The target is prefoldin subunit beta from Archaea.

Target sequence: MSERTIPPNVQQQVLRLQQLQQSLSLLLTEKQRIESELAEVNAALEEINKMDDSAVLFKAVGPVLVQTSKEKMVAELTERKELADTRLKVIERQESRARAQIESLQKEVQKLLSGGQATEQ

Starting binder sequence: MSEKLEELVRLLQIYGDAAEDDEEDKRRIAEQILSIAVEGAREDPAAAEAYIREIEDEIKRQGSEILREFLRELRRRIG

The predicted pose of the binder on its target:
């Protein structure tokens, strides 16, 4: 019922708000993936650093385990951590901008619906 | 191959959503995109066009000079 009385320009702003909310949801999903990768890498580094430098390690490459060394694995995991930290930094900036845009647009839509027409005439 | 292509698409989304003035961050993401695409194309040369197409689609959406530079490098390394 209320949607049938909403002016077309307000309906367009509601659509933009919905699009921003969907974009934020996708950003948060990707952020969660990056945070999970960082947690995995940090846990692996913590355990590997306890090992002797001569320890024999294996990494999964698809269905295969490939032998590697502590030195090679630490270097690889450290690079992965640096790359993931960069991705997270970018995602956090995107998240902050999206939340600000959503908040601003929510206030605009709320004003339009709650009677900005009752202005000082 | 499929996993690398999915990861590449996710990186392109991060790249596309990055602010225009964050050139250093964009270049570091683009370097990751190139690395994955080179690795994926070397593992499965028949799939190389899929990696190129995804990058080209992002360039069409944004007009990114950084991605154009990296796409030329990708074509050089796998061509």
């Amino acid at each position: 019922m209320s949607e049938r009385t909403i002016p077309p320009n307000v309906q367009q702003q509601v659509l933009r708000l919905q699009q921003l909310q969907q974009s934020l949801s996708l950003l948060l999903t990707e952020k969660q993936r990056i945070e999970s990768e960082l947690a995995e890498v940090n846990a692996a580094l913590e355990e590997i650093n306890k090992m002797d430098d001569s320890a024999v390690l294996f990494k999964a490459v698809g269905p295969v385990l490939v032998q590697t060394s502590k030195e090679k694995m630490v270097a690889e995991l450290t690079e992965r951590k640096e790359l993931a930290d960069t991705r997270l930094k970018v995602i956090e900036r995107q998240e902050s901008r999206a939340r600000a845009q959503i908040e601003s647009l929510q206030k605009e839509v709320q004003k339009l619906l709650s009677g900005g027409q009752a202005t000082e005439q | 191959m499929s996993e690398k292509l999915e990861e590449l698409v996710r990186l392109l989304q991060i790249y596309g959503d990055a602010a225009e003035d964050d050139e250093e961050d964009k270049r570091r993401i683009a370097e990751q995109i190139l690395s994955i695409a080179v690795e994926g194309a070397r593992e499965d040369p028949a799939a190389a066009e899929a990696y190129i197409r995804e990058i080209e689609d992002e360039i069409k959406r944004q007009g990114s000079e950084i991605l154009r530079e990296f796409l030329r490098e990708l074509r050089r390394r796998i061509g």

Every structure and outcome described here was computed, and none was measured.

## Round 1: A19W

A19W weakened predicted binding. The substitution replaced a small alanine in a binder loop with bulky tryptophan. Neither version could be placed reliably on the target, so no contacts explained the difference. The starting design remained the incumbent, the best design so far.

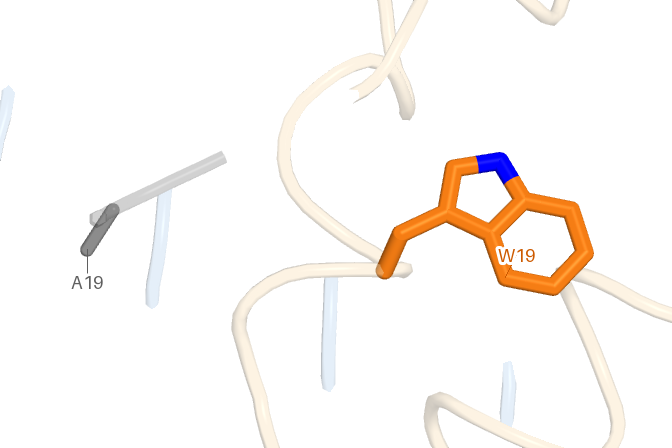
A19W, with the old binder laid onto the new pose, the old side chain gray and the new one orange; target residues, blue in close-ups, are too distant to be drawn here. These views use one predicted model apiece and draw its polar contacts as dashes; only those that persist from model to model count as bonds in the text.

## Round 2: A18I

With A18I in the binder, predicted binding went up sharply. With alanine at this loop position, the binder had no well-defined place on the target, whereas Ile18 settled against the target's Val90 and Gln94. The larger, branched hydrocarbon probably gave the loop a foothold that a methyl group could not. A18I was carried forward in the new incumbent.

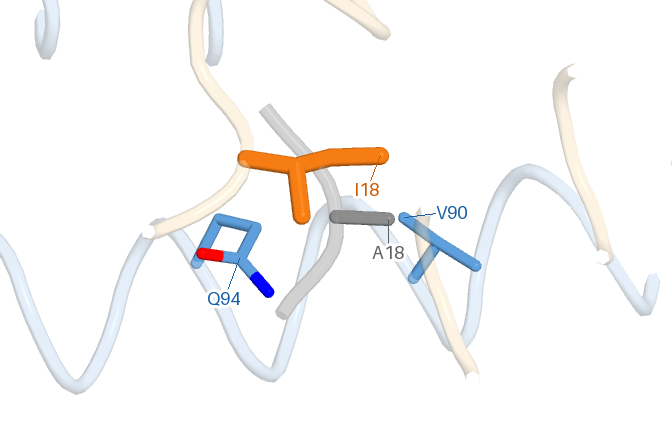
A18I beside the target's Val90 and Gln94.

## Round 3: D17H

Once D17H was added, binding was expected to increase greatly relative to the incumbent. Asp17, in the binder's first helix, had rested against the target's Leu27. His17 kept that contact, extended it to the target's Ser23 and Leu26, and formed a hydrogen bond with Ser23.

Histidine seemed well suited to this mixed patch: its ring can lie against leucines more comfortably than a charged carboxylate can, while still offering a partner to a serine hydroxyl. A18I/D17H became the incumbent.

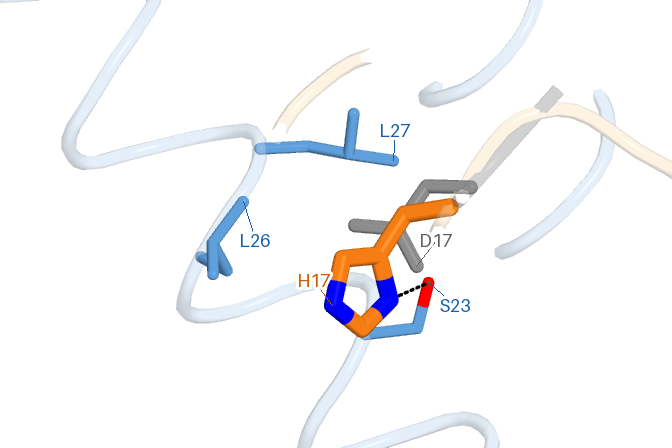
D17H with the target's Ser23, Leu26 and Leu27.

## Round 4: D25H

D25H greatly weakened predicted binding. Asp25, in the binder's second helix, had engaged the target by touching Val90, forming a salt bridge with Arg93 and hydrogen bonding to Gln94. With histidine there, the complex had no dependable arrangement.

The exchange that had helped beside leucines here removed a negative charge beside an arginine, and the ring may also have fitted poorly. The incumbent kept Asp25.

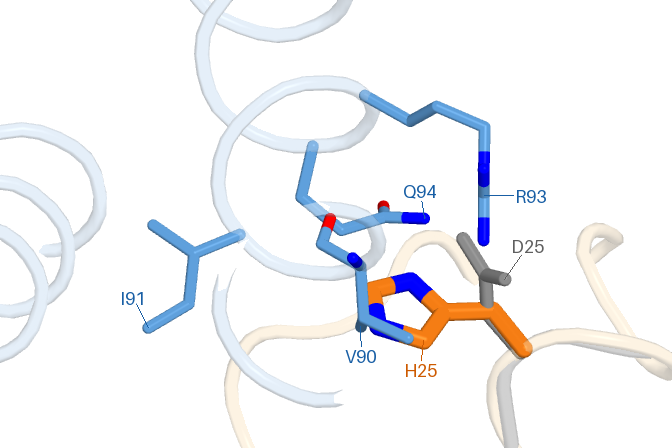
D25H laid onto the earlier design's pose, with the target's Val90, Ile91, Arg93 and Gln94.

## Round 5: L11K

When L11K was made, modelled binding went down steeply. Leu11, in the binder's first helix, had leaned against the target's Arg87, but the lysine variant could not be positioned with any certainty. Arginine has a hydrocarbon stem that a leucine can cover, and lysine probably spoiled that packing while bringing two positive charges together. Leu11 stayed.

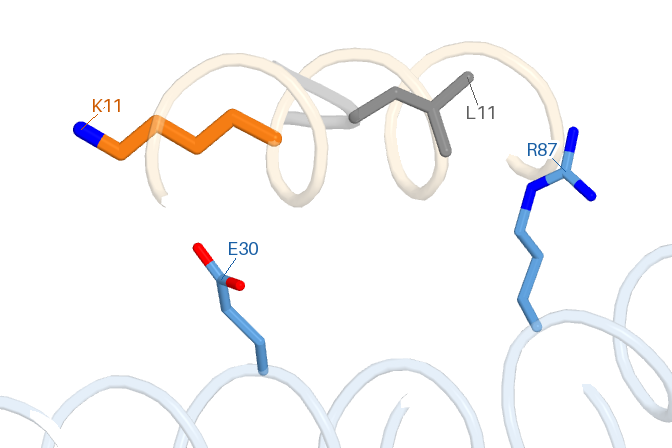
L11K near the target's Glu30 and Arg87.

## Round 6: D25E

For the D25E variant, binding was expected to fall far below that of the incumbent. The binder's Asp25 had met the target's Val90, Arg93 and Gln94, whereas Glu25 left the binding mode unresolved.

Glutamate keeps the negative charge and adds just one methylene group. Taken with D25H, this suggested that charge alone was insufficient and that the site needed the short reach of aspartate. The substitution was dropped.

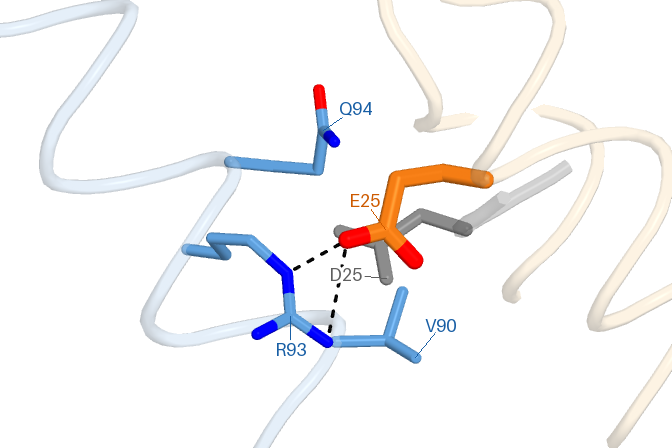
D25E with the target's Val90, Arg93 and Gln94.

## Round 7: Q32F

Q32F weakened predicted binding by a wide margin. Gln32, in the binder's second helix, had lain against the target's Leu83 and Arg87, hydrogen bonding to the Leu83 backbone and to Arg87. Phe32, whose side chain cannot form those bonds, retained only the packing against Arg87.

The effects spread to the binder's first helix. Glu7 and Leu11 stopped packing against the target's Arg87, and His17 lost the target's Leu27. The binder's Ile14 gained contact with the target's Leu26, but Glu7 came near the target's similarly charged Glu30. Lost hydrogen bonds and looser packing probably both contributed, and the incumbent stood.

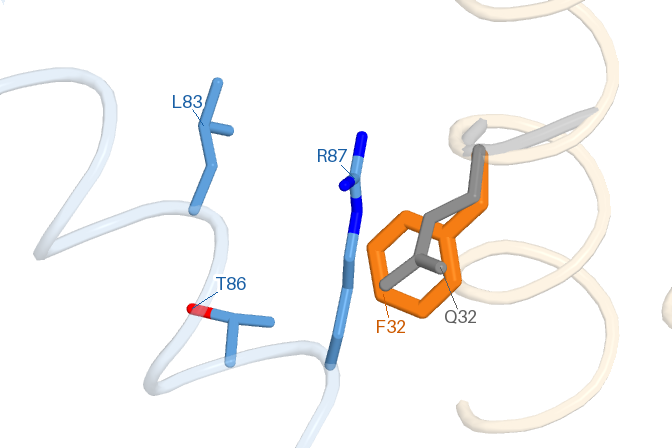
Q32F, with the old binder laid onto the new pose, beside the target's Leu83, Thr86 and Arg87.

## Round 8: I14K

With I14K in place, predicted binding dropped heavily. Ile14, in the binder's first helix, had nestled against the target's Glu30 and Ile91, and the variant had no trustworthy placement. Although lysine might in principle pair with Glu30, the cost of burying a charge beside Ile91 probably outweighed any such benefit. Ile14 was retained.

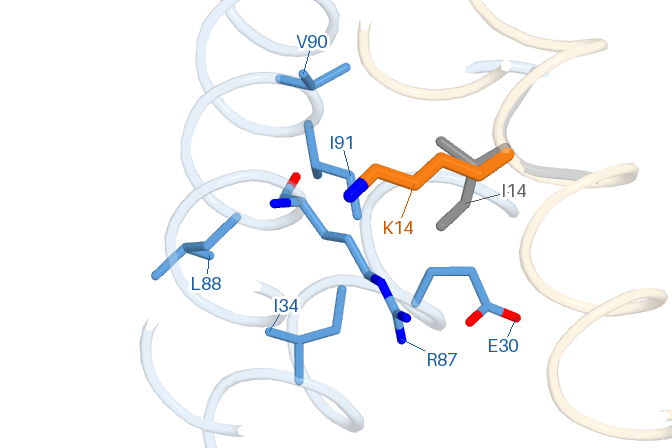
I14K laid onto the earlier design's pose, among the target's Glu30, Ile34, Arg87, Leu88, Val90 and Ile91.

## Round 9: Q32W

With Q32W, binding was expected to stay about level with the incumbent. The binder shifted on the target, and Gln32's hydrogen bonds and contact with the target's Leu83 gave way to Trp32 packing against the target's Glu30, Ile34, Arg87 and Ile91.

The binder's Glu7 lost its packing and salt bridge with the target's Arg87 and moved against the target's like-charged Glu30. The binder's Arg10 traded the target's Arg33 for Leu26. Unlike phenylalanine, tryptophan apparently found enough new surface to offset the losses. With no clear gain, the incumbent was kept.

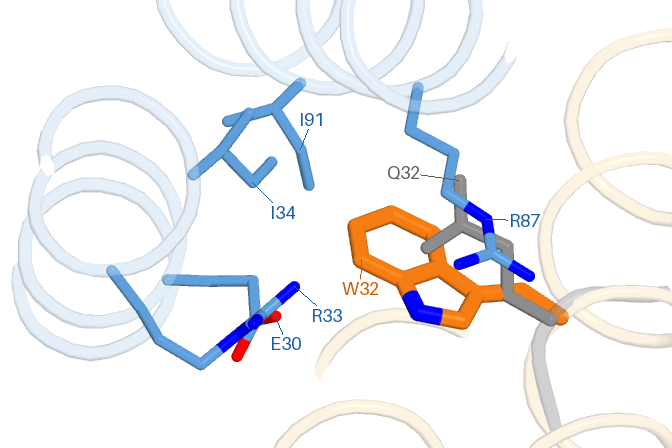
Q32W, with the old binder laid onto the new pose, among the target's Glu30, Arg33, Ile34, Arg87 and Ile91.

## Round 10: I29P

I29P severely weakened modelled binding. Ile29, in the binder's second helix, had covered the target's Arg87 and Val90, and no convincing complex emerged with proline. Proline lacks the backbone amide hydrogen that a helix relies on, so it may have distorted this helix as well as removing a nonpolar contact. It was not carried forward.

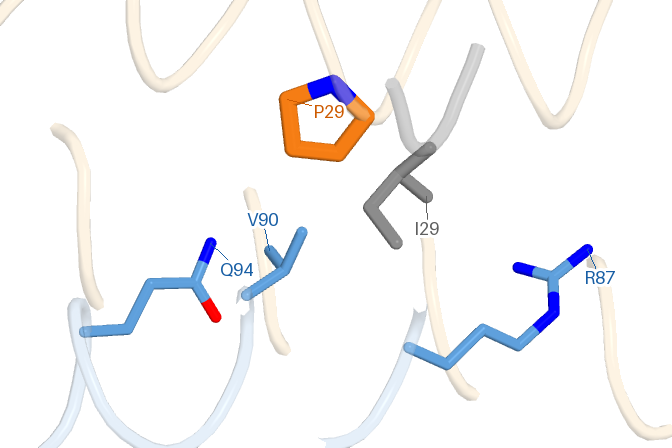
I29P near the target's Arg87, Val90 and Gln94.

## Round 11: H17W

When H17W was introduced, predicted binding went down sharply. The binder's His17 had fitted against the target's Ser23, Leu26 and Leu27, whereas Trp17 left the binder's position uncertain. An aromatic ring alone was apparently not enough: tryptophan may have been too large, or unable to reproduce the hydrogen bond to Ser23. His17 remained.

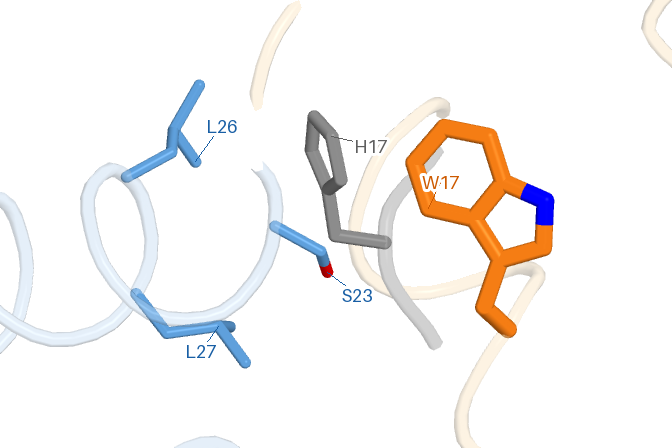
H17W laid onto the earlier design's pose, with the target's Ser23, Leu26 and Leu27.

## Round 12: I18V

The I18V variant was expected to bind about as well as the incumbent. In the binder's loop, Ile18 had touched the target's Val90 and Gln94, while the shorter Val18 reached only Gln94. Given how much worse alanine had fared, a branched nonpolar side chain seemed to matter more than the Val90 contact itself. The incumbent kept Ile18.

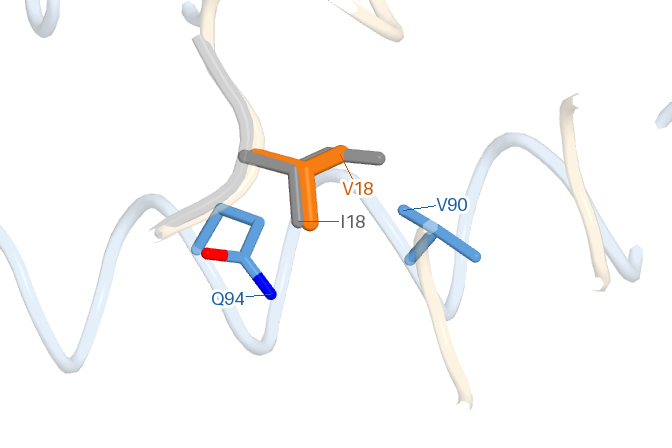
I18V beside the target's Val90 and Gln94.

## Round 13: Q32E

Q32E weakened predicted binding. The binder's Glu32 still lay against the target's Arg87 and now formed a salt bridge with it, but lost glutamine's packing and backbone hydrogen bond with the target's Leu83. The binder's Ile29 also came away from Arg87.

A glutamine amide can donate a hydrogen bond to a backbone carbonyl, which a carboxylate cannot. The new charge pair apparently failed to repay these losses, and Gln32 stayed.

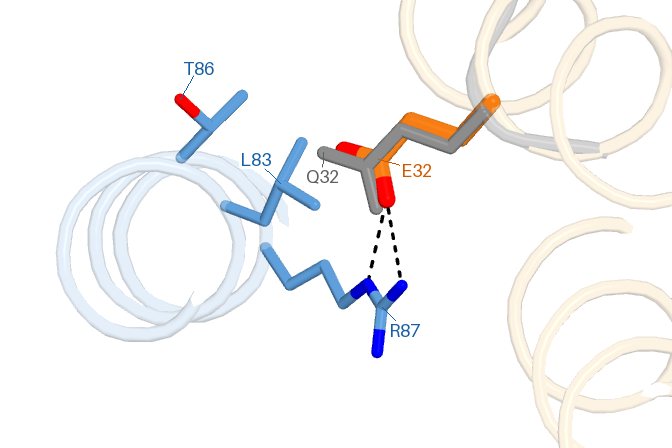
Q32E with the target's Leu83, Thr86 and Arg87.

## Round 14: A19H

With A19H in the binder, predicted binding stayed essentially put. Like Ala19, His19 made a backbone hydrogen bond with the target's Gln94 and rested against the target's Arg97, although the binder's Asp21 lost its salt bridge to Arg97. A bond made through the backbone need not depend on the side chain, which may explain the tolerance. The incumbent was unchanged.

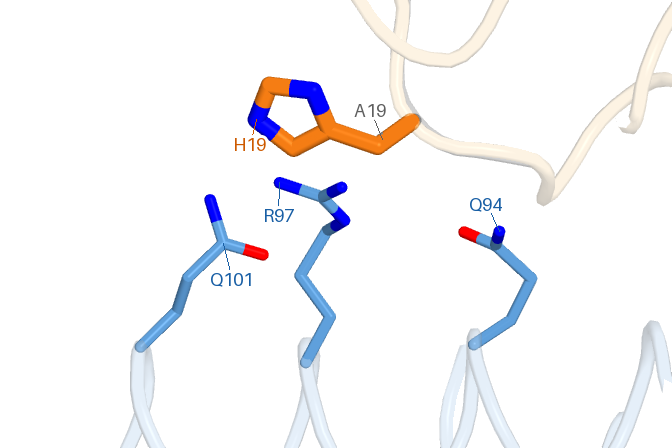
A19H near the target's Gln94, Arg97 and Gln101.

## Round 15: Q13I

Once Q13I was made, binding was expected to decrease greatly relative to the incumbent. Gln13, in the binder's first helix, had only grazed the target's Leu26 and Glu30, yet the isoleucine variant had no reliable position on the target. Such slight contacts did not explain so large a loss. Gln13 was kept.

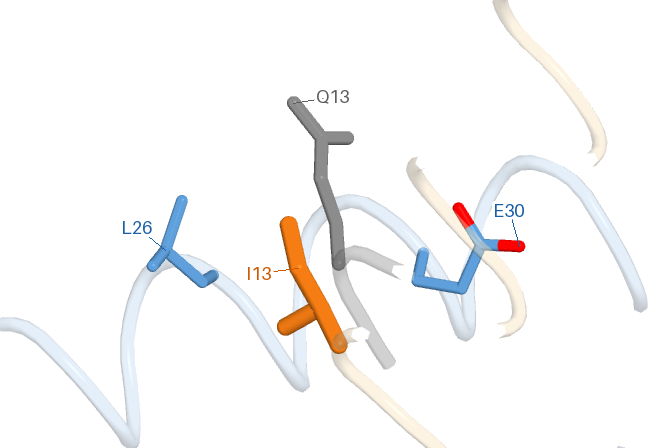
Q13I beside the target's Leu26 and Glu30.

## Round 16: L11E

L11E strongly weakened predicted binding. Where the binder's Leu11 had packed against the target's Arg87, glutamate left no well-defined complex, even though its charge complements arginine. Both lysine and glutamate had now fared badly here, so loss of nonpolar packing was a likelier shared cause than the sign of the charge. The substitution was set aside.

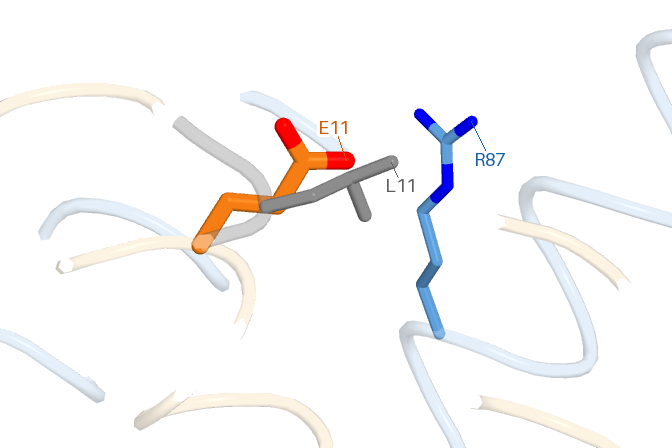
L11E laid onto the earlier design's pose, with the target's Arg87.

## The best design and what the target wants

The best design was A18I/D17H, predicted to bind far better than the start and modelled with a confident interface.

Final sequence: MSEKLEELVRLLQIYGHIAEDDEEDKRRIAEQILSIAVEGAREDPAAAEAYIREIEDEIKRQGSEILREFLRELRRRIG

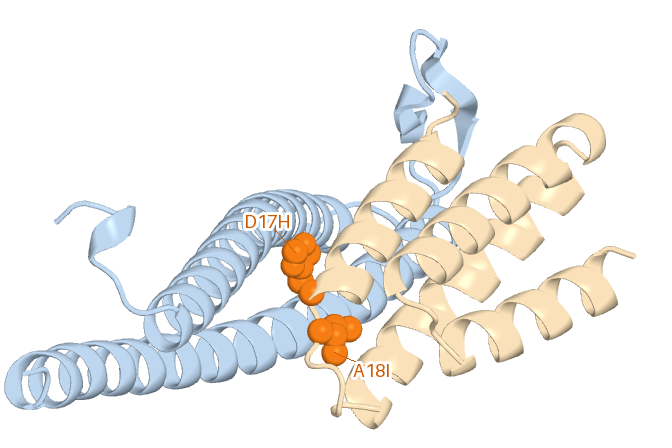
The whole final complex, with the target pale blue, the binder pale orange and the side chains changed by A18I/D17H as orange spheres.

The predictions favored a binder that laid two helices and their connecting loop across the target's helices. On the binder's first helix, they favored nonpolar Leu11 and Ile14 against the target's Arg87 and Ile91, respectively, and histidine at position 17 for the target's Ser23, Leu26 and Leu27. In the loop, they favored a branched nonpolar residue at position 18, either isoleucine or valine, while position 19 accepted alanine or histidine.

On the binder's second helix, they favored short, acidic Asp25 facing the target's Arg93 and Gln94, nonpolar Ile29 over the target's Arg87 and Val90, and the amide of Gln32 at the target's Leu83 and Arg87. Tryptophan matched that glutamine, but in a shifted arrangement. Salt bridges from the binder's Glu7 and Asp21 to the target's Arg87 and Arg97, respectively, were also present, though neither position was substituted.

In the binder, the predictions argued against either charge at position 11, isoleucine at 13, lysine at 14, tryptophan at 17, histidine or glutamate at 25, proline at 29, and phenylalanine or glutamate at 32. Tryptophan at 19 was also disfavored, though tried only in the starting design. Despite the many charges on this target surface, close packing and well-placed hydrogen bonds appeared to count for more than simply adding an opposite charge.